# Side-chain edits to an antibody Fv against an acidic, helical site

The site on the ASCH domain-containing protein from Methanobrevibacter posed a mixed chemical problem. Its helices and loops placed carboxylates, which are costly to strip of water, beside aliphatic and aromatic side chains that favor burial. A binder had to accommodate both on a single surface.

Target sequence: MISLGFNNEFVNPVKEGVKTSTIRKHFNGKIGDKIAAYNADLFLPSFTNRSKSFGYIKITQILYIRFDEIDKEVARTEGYLHEDILKEDLYAIYDDELKDSTLLYYIQFEFIPLEQEDDTDESAE

Starting Fv: VH: EVQLVESGGGLVQPGRSLRLSCAASGFTIKSYSMNWVRQAPGKGLEWVSGIFRYNGKGSYADSVQGRFTISRDNGKNSLYLQMNSLRAEDTALYFCAKLPAERFSQPGMDVWGQGTMVTVSS VL: QSELTQPRSVSGSPGQSVTISCTGSSSVFGYGNFVHWYQQHPGKAPKLLISGNDKRPSGVPDRFSGSKSGNTASLTISGLQAEDEADYYCQSYTDVSGTKVFGTGTDVTVL

The two are predicted to dock like this:
């Protein structure tokens, strides 16, 4: 089972639909996958099960893009003000030299909230 | 020991140019985003310019856009600020400052120099 | 202009708590902007006191704490000491790539 961690600062943007993508050097999922999303700052590495998720993301598109193809629109879906800020963070995250031609997965998704048991009791449809 | 030492300040007439230098020691300047911040006498801090580590491009405050140019020389481990068309309101103590290479969106400036004074007066 | 507004001055007696506010417009505080705090003693360079809203760098006493809610960030100094008498500045990024803005500054006086 695949799950994806998001740094604490991105949890609310993901839940609110401001952040609708993630950029990863490696990704084994496919379009249509429903992946547990968890707060990577709150849980130790041993807490990778779905009971610790803040919700789910459904993969809607996967693109393989060059680092230099990251533009204002990609930054917007990532929850960043500008592409240069996103590129600074990617440069820090991957610890390797990122070249303009370096390929990254640009993974787009929709957020699916956790189901509320008390709210599901309406059966008069 | 991590240090930043600014130089190149002085007294200049309006319309003239100055080049400030910031020598870095204890770290490699190309590995960090760098900034210039100024403080007019008796006033608060004002961000002037920054340079991204990933591409070496500058960003500028509106008050200096088109007149100032930030650059770095990785061989000399130094940051520069070319200041053209100087005005009286550019009179200030100029600090260089370093951002950490942490995994934060928009970190604070963790290491500062002591500043170099620029006075623009006729 | 995108500005961060702070009170001009704040004072307190030794051992008391003081809180400094930093208020920005929605254009400055859009998209999860982080607020940082700097302490500056007279004649000295600024020192990073709080980073990323609430994180203390190594060597900063635990009497300094930060928070951010909506368009307002706060720095609290608990157990005020004479050495805390200084100017304090908040700082954030703006909605223009790479650009930054400092608050108007607050003079803290220890009575």
């Amino acid at each position: 089972m695949i799950s994806l961690g998001f740094n604490n600062e991105f949890v609310n943007p993901v839940k609110e639909g401001v952040k609708t993508s993630t950029i990863r050097k490696h990704f084994n999922g496919k379009i249509g996958d429903k992946i547990a999303a968890y707060n990577a700052d709150l849980f130790l590495p041993s807490f990778t099960n779905r009971s610790k998720s803040f919700g789910y993301i459904k993969i809607t598109q996967i693109l393989y893009i060059r680092f230099d193809e990251i533009d204002k629109e990609v930054a917007r879906t990532e929850g960043y003000l500008h592409e240069d800020i996103l590129k600074e963070d990617l440069y820090a995250i991957y610890d390797d030299e990122l070249k303009d031609s370096t390929l990254l997965y640009y993974i787009q998704f929709e957020f699916i909230p956790l189901e509320q048991e008390d709210d599901t009791d309406e059966s008069a449809e | 020991e991590v240090q930043l030492v600014e130089s190149g300040g002085g007294l200049v007439q309006p319309g003239r140019s100055l080049r400030l230098s910031c020598a870095a020691s204890g770290f490699t300047i190309k590995s960090y985003s760098m900034n210039w911040v100024r403080q007019a006498p008796g006033k608060g801090l004002e961000w002037v310019s920054g340079i991204f580590r990933y591409n070496g491009k500058g960003s500028y405050a509106d008050s200096v856009q088109g007149r100032f140019t930030i650059s770095r020389d990785n061989g000399k481990n130094s940051l520069y600020l070319q200041m053209n068309s100087l005005r009286a309101e550019d009179t200030a103590l100029y600090f260089c400052a370093k951002l950490p290479a942490e995994r934060f969106s928009q970190p604070g400036m963790d290491v500062w120099g002591q500043g170099t004074m620029v006075t623009v007066s006729s | 202009q995108s500005e961060l507004t702070q009170p001009r001055s704040v004072s307190g007696s030794p051992g008391q708590s003081v809180t400094i506010s930093c208020t920005g417009s929605s254009s400055v505080f859009g998209y999860g902007n982080f607020v940082h705090w700097y302490q500056q003693h007279p004649g000295k360079a600024p020192k990073l006191l709080i980073s990323g809203n609430d994180k203390r760098p190594s060597g900063v006493p635990d009497r300094f704490s930060g928070s951010k809610s909506g368009n307002t960030a706060s720095l609290t100094i608990s157990g005020l000491q004479a050495e805390d008498e200084a100017d304090y500045y908040c700082q954030s990024y703006t909605d223009v790539s790479g650009t930054k803005v400092f608050g108007t500054g607050t003079d803290v006086t220890v009575l």

Binder residues are labeled HC (heavy chain) or LC (light chain), and residues without a chain label belong to the target. Numbering is sequential along each chain and follows no antibody scheme. All structures and outcomes were predicted by computation, and none was checked by experiment. Each step was compared with the parent, the best design up to that point.

## 1. Tryptophan in place of HC Phe52

HC Phe52, in CDR-H2, rested against Asp84 and Glu88 on a target helix. Tryptophan was favored by the calculation and was carried forward.

The indole kept both contacts and also reached Ile85, suggesting that the larger ring covered the helix more fully. Elsewhere, LC Asn33 met Leu81, while LC residues 95 to 97 lost their backbone hydrogen bonds to His82.

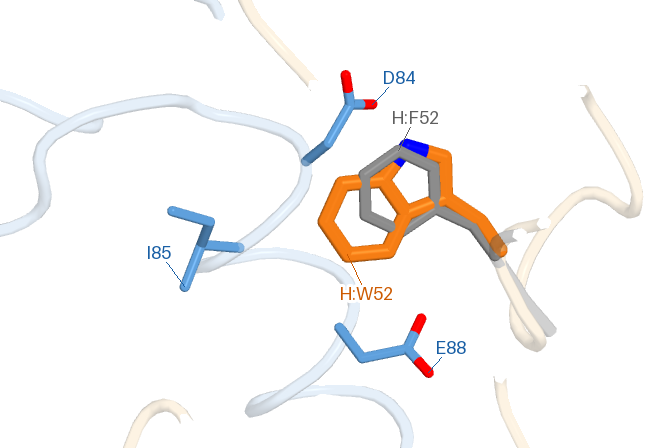
Tryptophan (orange) in place of HC Phe52 (gray), with target Asp84, Ile85 and Glu88 in blue. Dashes in these pictures mark polar contacts in a single prediction; the description keeps to bonds found in a majority of the models.

## 2. Methionine in place of HC Trp52

The parent's HC Trp52 spanned Asp84, Ile85 and Glu88. Methionine was predicted to be strongly deleterious, and the parent was retained.

The complex could not be modelled reliably, so no new contacts were assigned. A flexible thioether may have been a poor substitute for a broad, rigid ring.

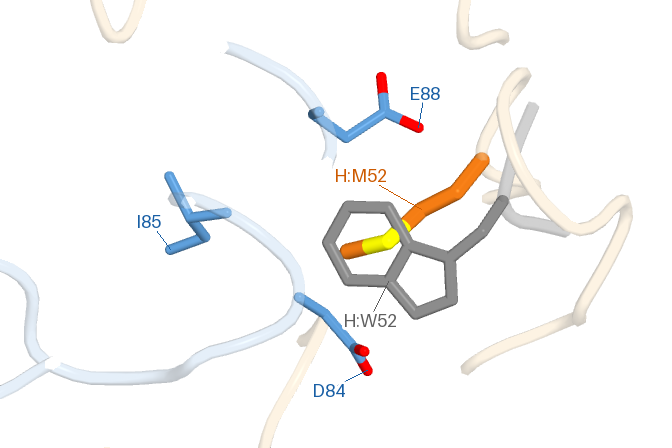
Methionine in place of HC Trp52, with target Asp84, Ile85 and Glu88.

## 3. Tyrosine in place of HC Trp52

This edit exchanged the indole lying over Asp84, Ile85 and Glu88 for a phenol. The calculation disfavored it, and tryptophan stayed.

Like the original phenylalanine, tyrosine touched the acidic residues but missed Ile85. The backbone hydrogen bond from LC Thr94 to His82 also disappeared. Aromatic character alone appeared insufficient without the reach of tryptophan.

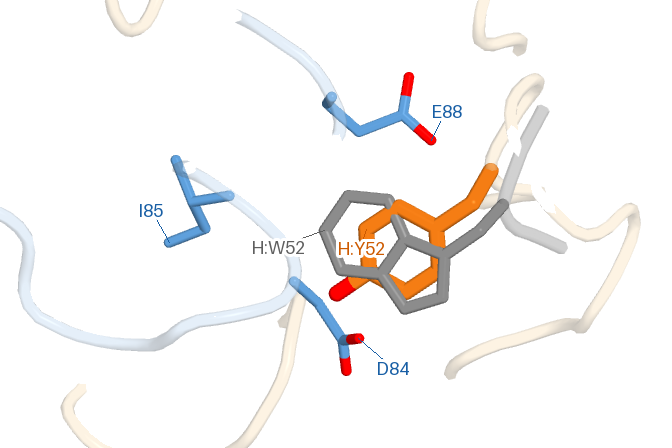
Tyrosine in place of HC Trp52, beside target Asp84, Ile85 and Glu88.

## 4. Valine in place of LC Asn33

In CDR-L1, LC Asn33 lay against Leu81 of a target loop. Valine was predicted to be beneficial, and this design became the parent.

Valine kept the Leu81 contact and probably suited that hydrocarbon neighbor better than a polar amide did. Changes around Glu9 may also have contributed: HC Phe104 moved there from Asn7 and HC Ser105 formed hydrogen bonds to it, although LC Lys55 lost its salt bridge to the same residue.

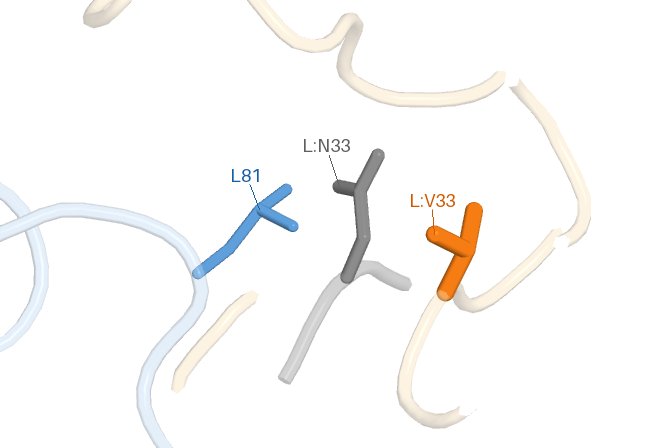
Valine in place of LC Asn33, next to target Leu81.

## 5. Methionine in place of HC Phe104

The ring of HC Phe104, in CDR-H3, leaned on Glu9. Methionine was disfavored by the calculation and was not kept.

It only grazed Phe43 and Ala92, and the binder shifted on the target. HC Gln106 gained contacts with Ile85 and Asp89, but the backbone of HC Ser105 lost its hydrogen bond to Glu9. The ring may have helped to position the loop.

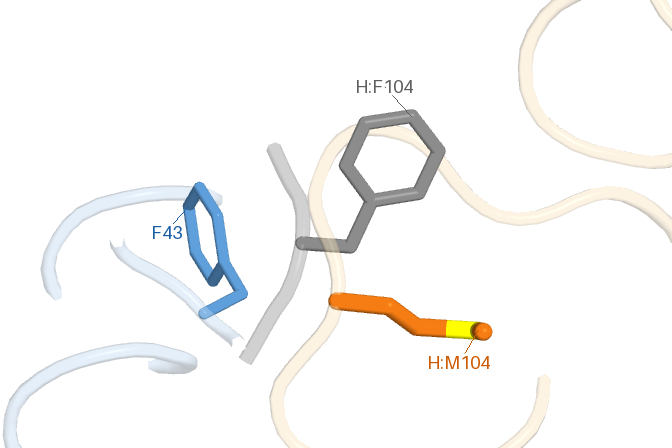
Methionine in place of HC Phe104, with target Phe43 and the parent superimposed on the new pose.

## 6. Proline in place of HC Phe104

The same phenylalanine beside Glu9 was next exchanged for a residue that restricts the backbone. The predicted effect was deleterious, leaving the parent unchanged.

Proline made only marginal contact with Glu9 and Asp89, and HC Ser105 lost a hydrogen bond to Glu9. Both replacements thus reduced the loop's contact with Glu9, a plausible shared cause of their outcomes.

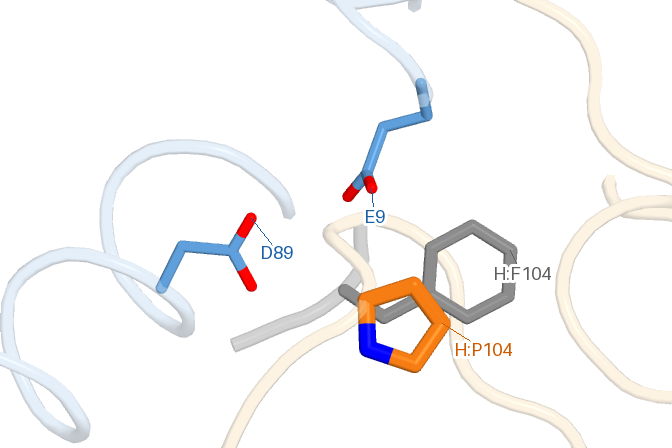
Proline in place of HC Phe104, with target Glu9 and Asp89.

## 7. Isoleucine in place of HC Ser105

HC Ser105 bonded to Glu9 through its backbone and hydroxyl, and it touched Tyr80. The calculation favored isoleucine, which entered the parent.

In a shifted pose, isoleucine settled against Asn7, Asp89 and Ile93. HC Arg103 traded its packing against Ile93 for a hydrogen bond to that residue's backbone, and HC Gln106 engaged Ile85 and Asp89. The added nonpolar surface and reseated loop apparently outweighed the loss of the serine's bonds and of the salt bridge between HC Arg53 and Glu88.

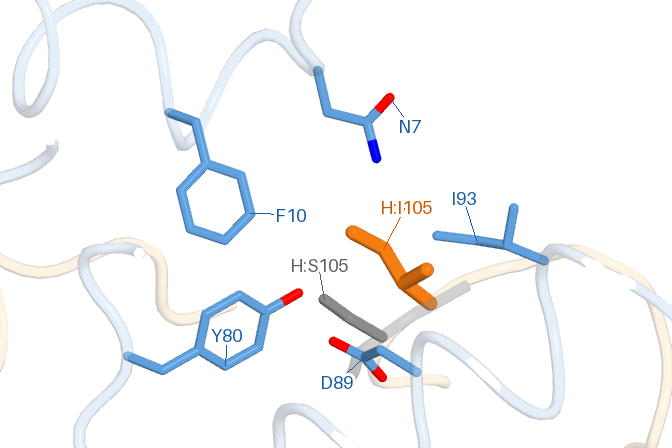
Isoleucine in place of HC Ser105, with target Asn7, Phe10, Tyr80, Asp89 and Ile93 and the parent superimposed on the new pose.

## 8. Tyrosine in place of HC Trp52

In the updated parent, HC Trp52 still covered Asp84, Ile85 and Glu88. Tyrosine was predicted to be deleterious and was discarded.

As in step 3, the phenol fell short of Ile85, and this time LC Asn53 also lost its packing against Glu9. The repetition in a different background supported the inference that reaching Ile85 mattered.

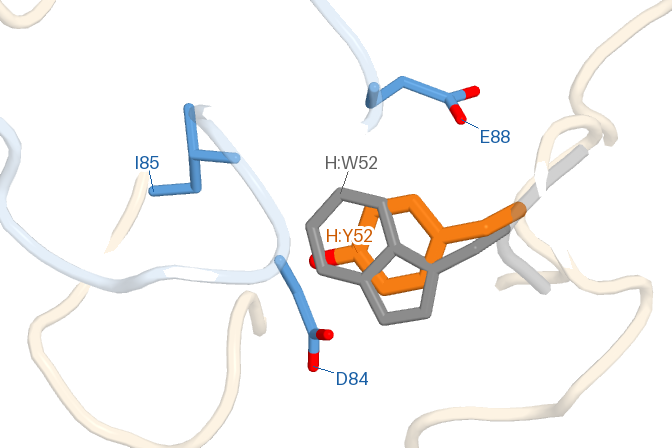
Tyrosine in place of HC Trp52, shown with target Asp84, Ile85 and Glu88.

## 9. Phenylalanine in place of LC Val28

LC Val28, in CDR-L1, made only glancing contact with Leu81. Phenylalanine was strongly disfavored by the calculation, so valine remained.

The ring found no consistent partner on the target, and the binder moved. HC Arg53 regained its salt bridge to Glu88, but HC Arg103 lost its bond to the Ile93 backbone and HC Ile105 left Asp89 and Ile93. The extra bulk may have acted indirectly, by disturbing the orientation of the Fv.

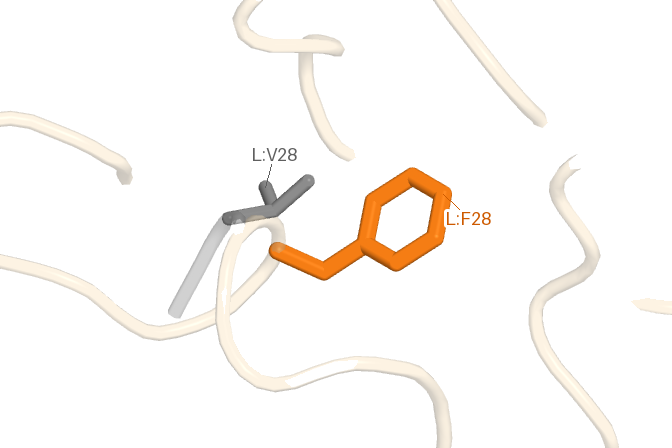
Phenylalanine in place of LC Val28, with the parent superimposed on the new pose and no target residue near enough to be drawn.

## 10. Arginine in place of HC Trp52

This edit introduced a positive charge where the indole met Asp84, Ile85 and Glu88. A strongly deleterious effect was predicted, and the parent stood.

Arginine touched only Glu88 and formed no salt bridge there. The backbones of HC Arg53 and HC Tyr54 lost their hydrogen bonds to Glu88, while HC Arg53 paired with target Asp95. Shape seemed to matter more here than complementary charge.

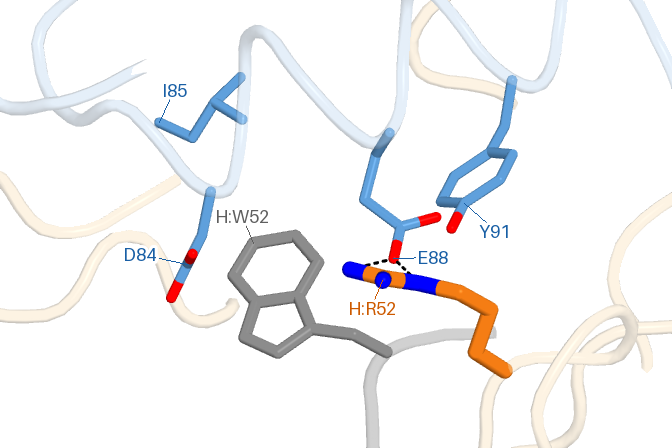
Arginine in place of HC Trp52, with target Asp84, Ile85, Glu88 and Tyr91.

## 11. Methionine in place of HC Arg103

HC Arg103, in CDR-H3, donated a hydrogen bond to the backbone of Ile93. The calculation strongly disfavored methionine, and arginine was retained.

Methionine lay against Asp89 and Ile93 but could not supply that bond. As the pose changed, HC Ile105 lost Ile93, and LC Tyr31 lost Gly79 and Tyr80. The arginine may therefore have helped to hold the wider interface in register.

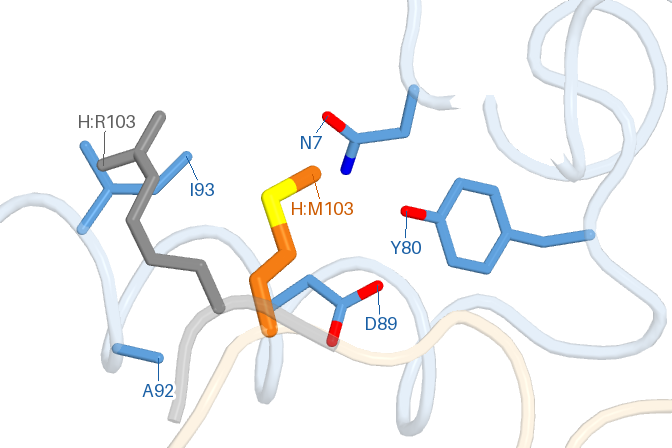
Methionine in place of HC Arg103, with target Asn7, Tyr80, Asp89, Ala92 and Ile93 and the parent superimposed on the new pose.

## 12. Serine in place of LC Phe34

LC Phe34, in CDR-L1, presented its ring to Glu9. Serine was predicted to be roughly neutral and was not adopted.

It formed a hydrogen bond to Glu9, while LC Asn53 lost its contacts with that residue. HC Ile105 additionally reached Glu9 and Phe10, and the LC Thr94 backbone bonded to His82. These gains and losses probably offset each other.

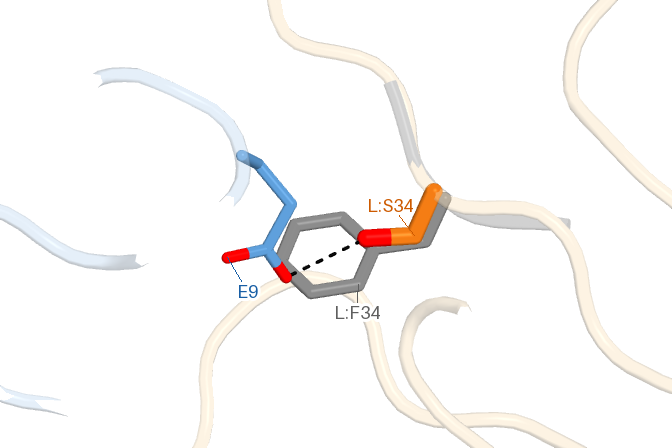
Serine in place of LC Phe34, beside target Glu9.

## 13. Valine in place of HC Gln106

HC Gln106 touched Ile85 and hydrogen-bonded to Asp89 through both backbone and side chain. This edit was strongly disfavored by the calculation and was dropped.

Valine kept the backbone bond and contacted Ile85 and Glu88, but the side-chain bond was gone. HC Arg103 also lost its bond to Ile93, and HC Ile105 its contact with Asp89. Added packing apparently could not replace a polar partner for that carboxylate.

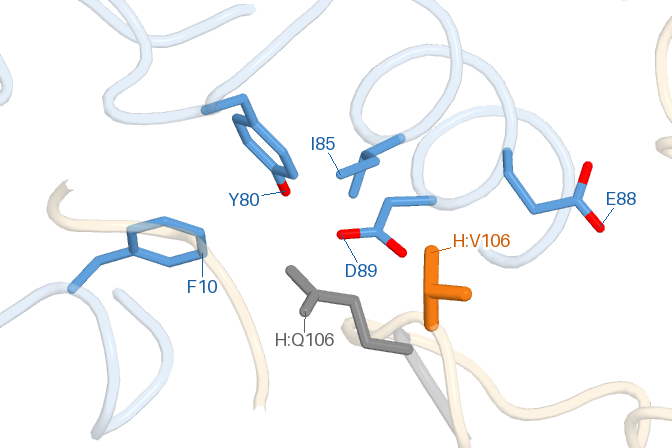
Valine in place of HC Gln106, with target Phe10, Tyr80, Ile85, Glu88 and Asp89.

## 14. Lysine in place of LC Tyr93

In CDR-L3, LC Tyr93 sat against Ile85. Lysine was predicted to be strongly deleterious, so tyrosine was kept.

Lysine preserved that contact and added a salt bridge to Glu88. However, the binder shifted, HC Ser33 lost its hydrogen bond to Glu88, and HC Trp52 came away from Asp84 and Ile85. The new charge likely competed with the existing arrangement around this helix.

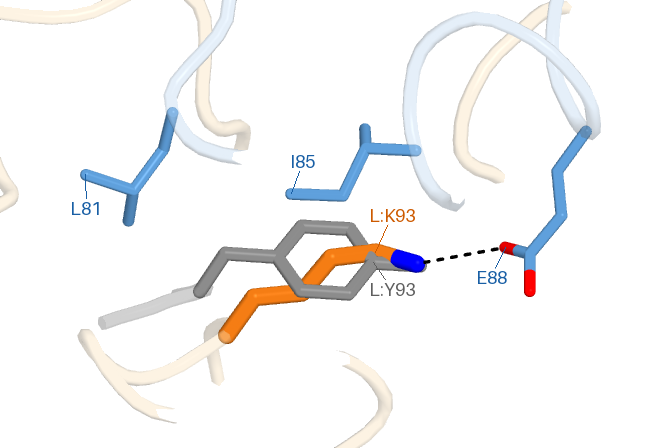
Lysine in place of LC Tyr93, with target Leu81, Ile85 and Glu88.

## Final design and site preferences

The best design combined tryptophan in place of HC Phe52, valine in place of LC Asn33 and isoleucine in place of HC Ser105. The calculation strongly favored it over the starting Fv, and its interface was predicted with moderate confidence.

Final Fv: VH: EVQLVESGGGLVQPGRSLRLSCAASGFTIKSYSMNWVRQAPGKGLEWVSGIWRYNGKGSYADSVQGRFTISRDNGKNSLYLQMNSLRAEDTALYFCAKLPAERFIQPGMDVWGQGTMVTVSS VL: QSELTQPRSVSGSPGQSVTISCTGSSSVFGYGVFVHWYQQHPGKAPKLLISGNDKRPSGVPDRFSGSKSGNTASLTISGLQAEDEADYYCQSYTDVSGTKVFGTGTDVTVL

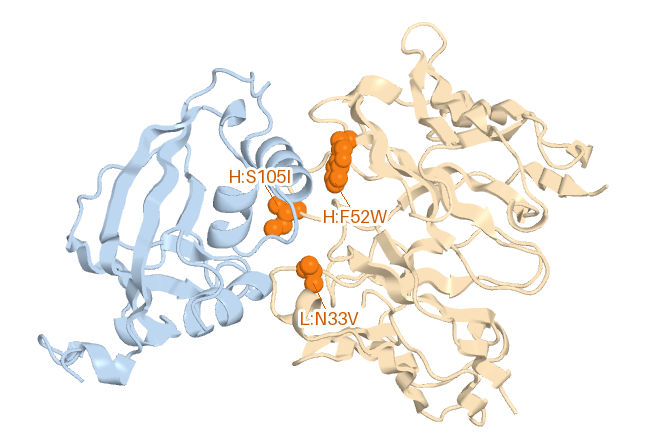
The final complex, with the target in pale blue, the binder in pale orange and side chains that differ from the start as orange spheres.

The predictions favored broad aromatic coverage of the helix bearing Asp84, Ile85 and Glu88, provided by HC Trp52, LC Tyr93 and the unedited HC Tyr54. They preferred branched nonpolar side chains at LC 33, against Leu81, and at HC 105, against Asn7, Asp89 and Ile93. Hydrogen-bond donors were favored at HC 103, for the Ile93 backbone, and at HC 106, for Asp89, while HC Ser33 and the CDR-H2 backbone supplied partners for Glu88. Near Glu9, phenylalanine was preferred at HC 104 in the parent tested, whereas LC 34 tolerated phenylalanine or serine.

The predictions argued against smaller or flexible side chains at HC 52, a bulky ring at LC 28, and nonpolar replacements for HC Arg103 or HC Gln106. Despite the acidity of the site, they also disfavored trading the aromatic ring at HC 52 or LC 93 for a positive charge.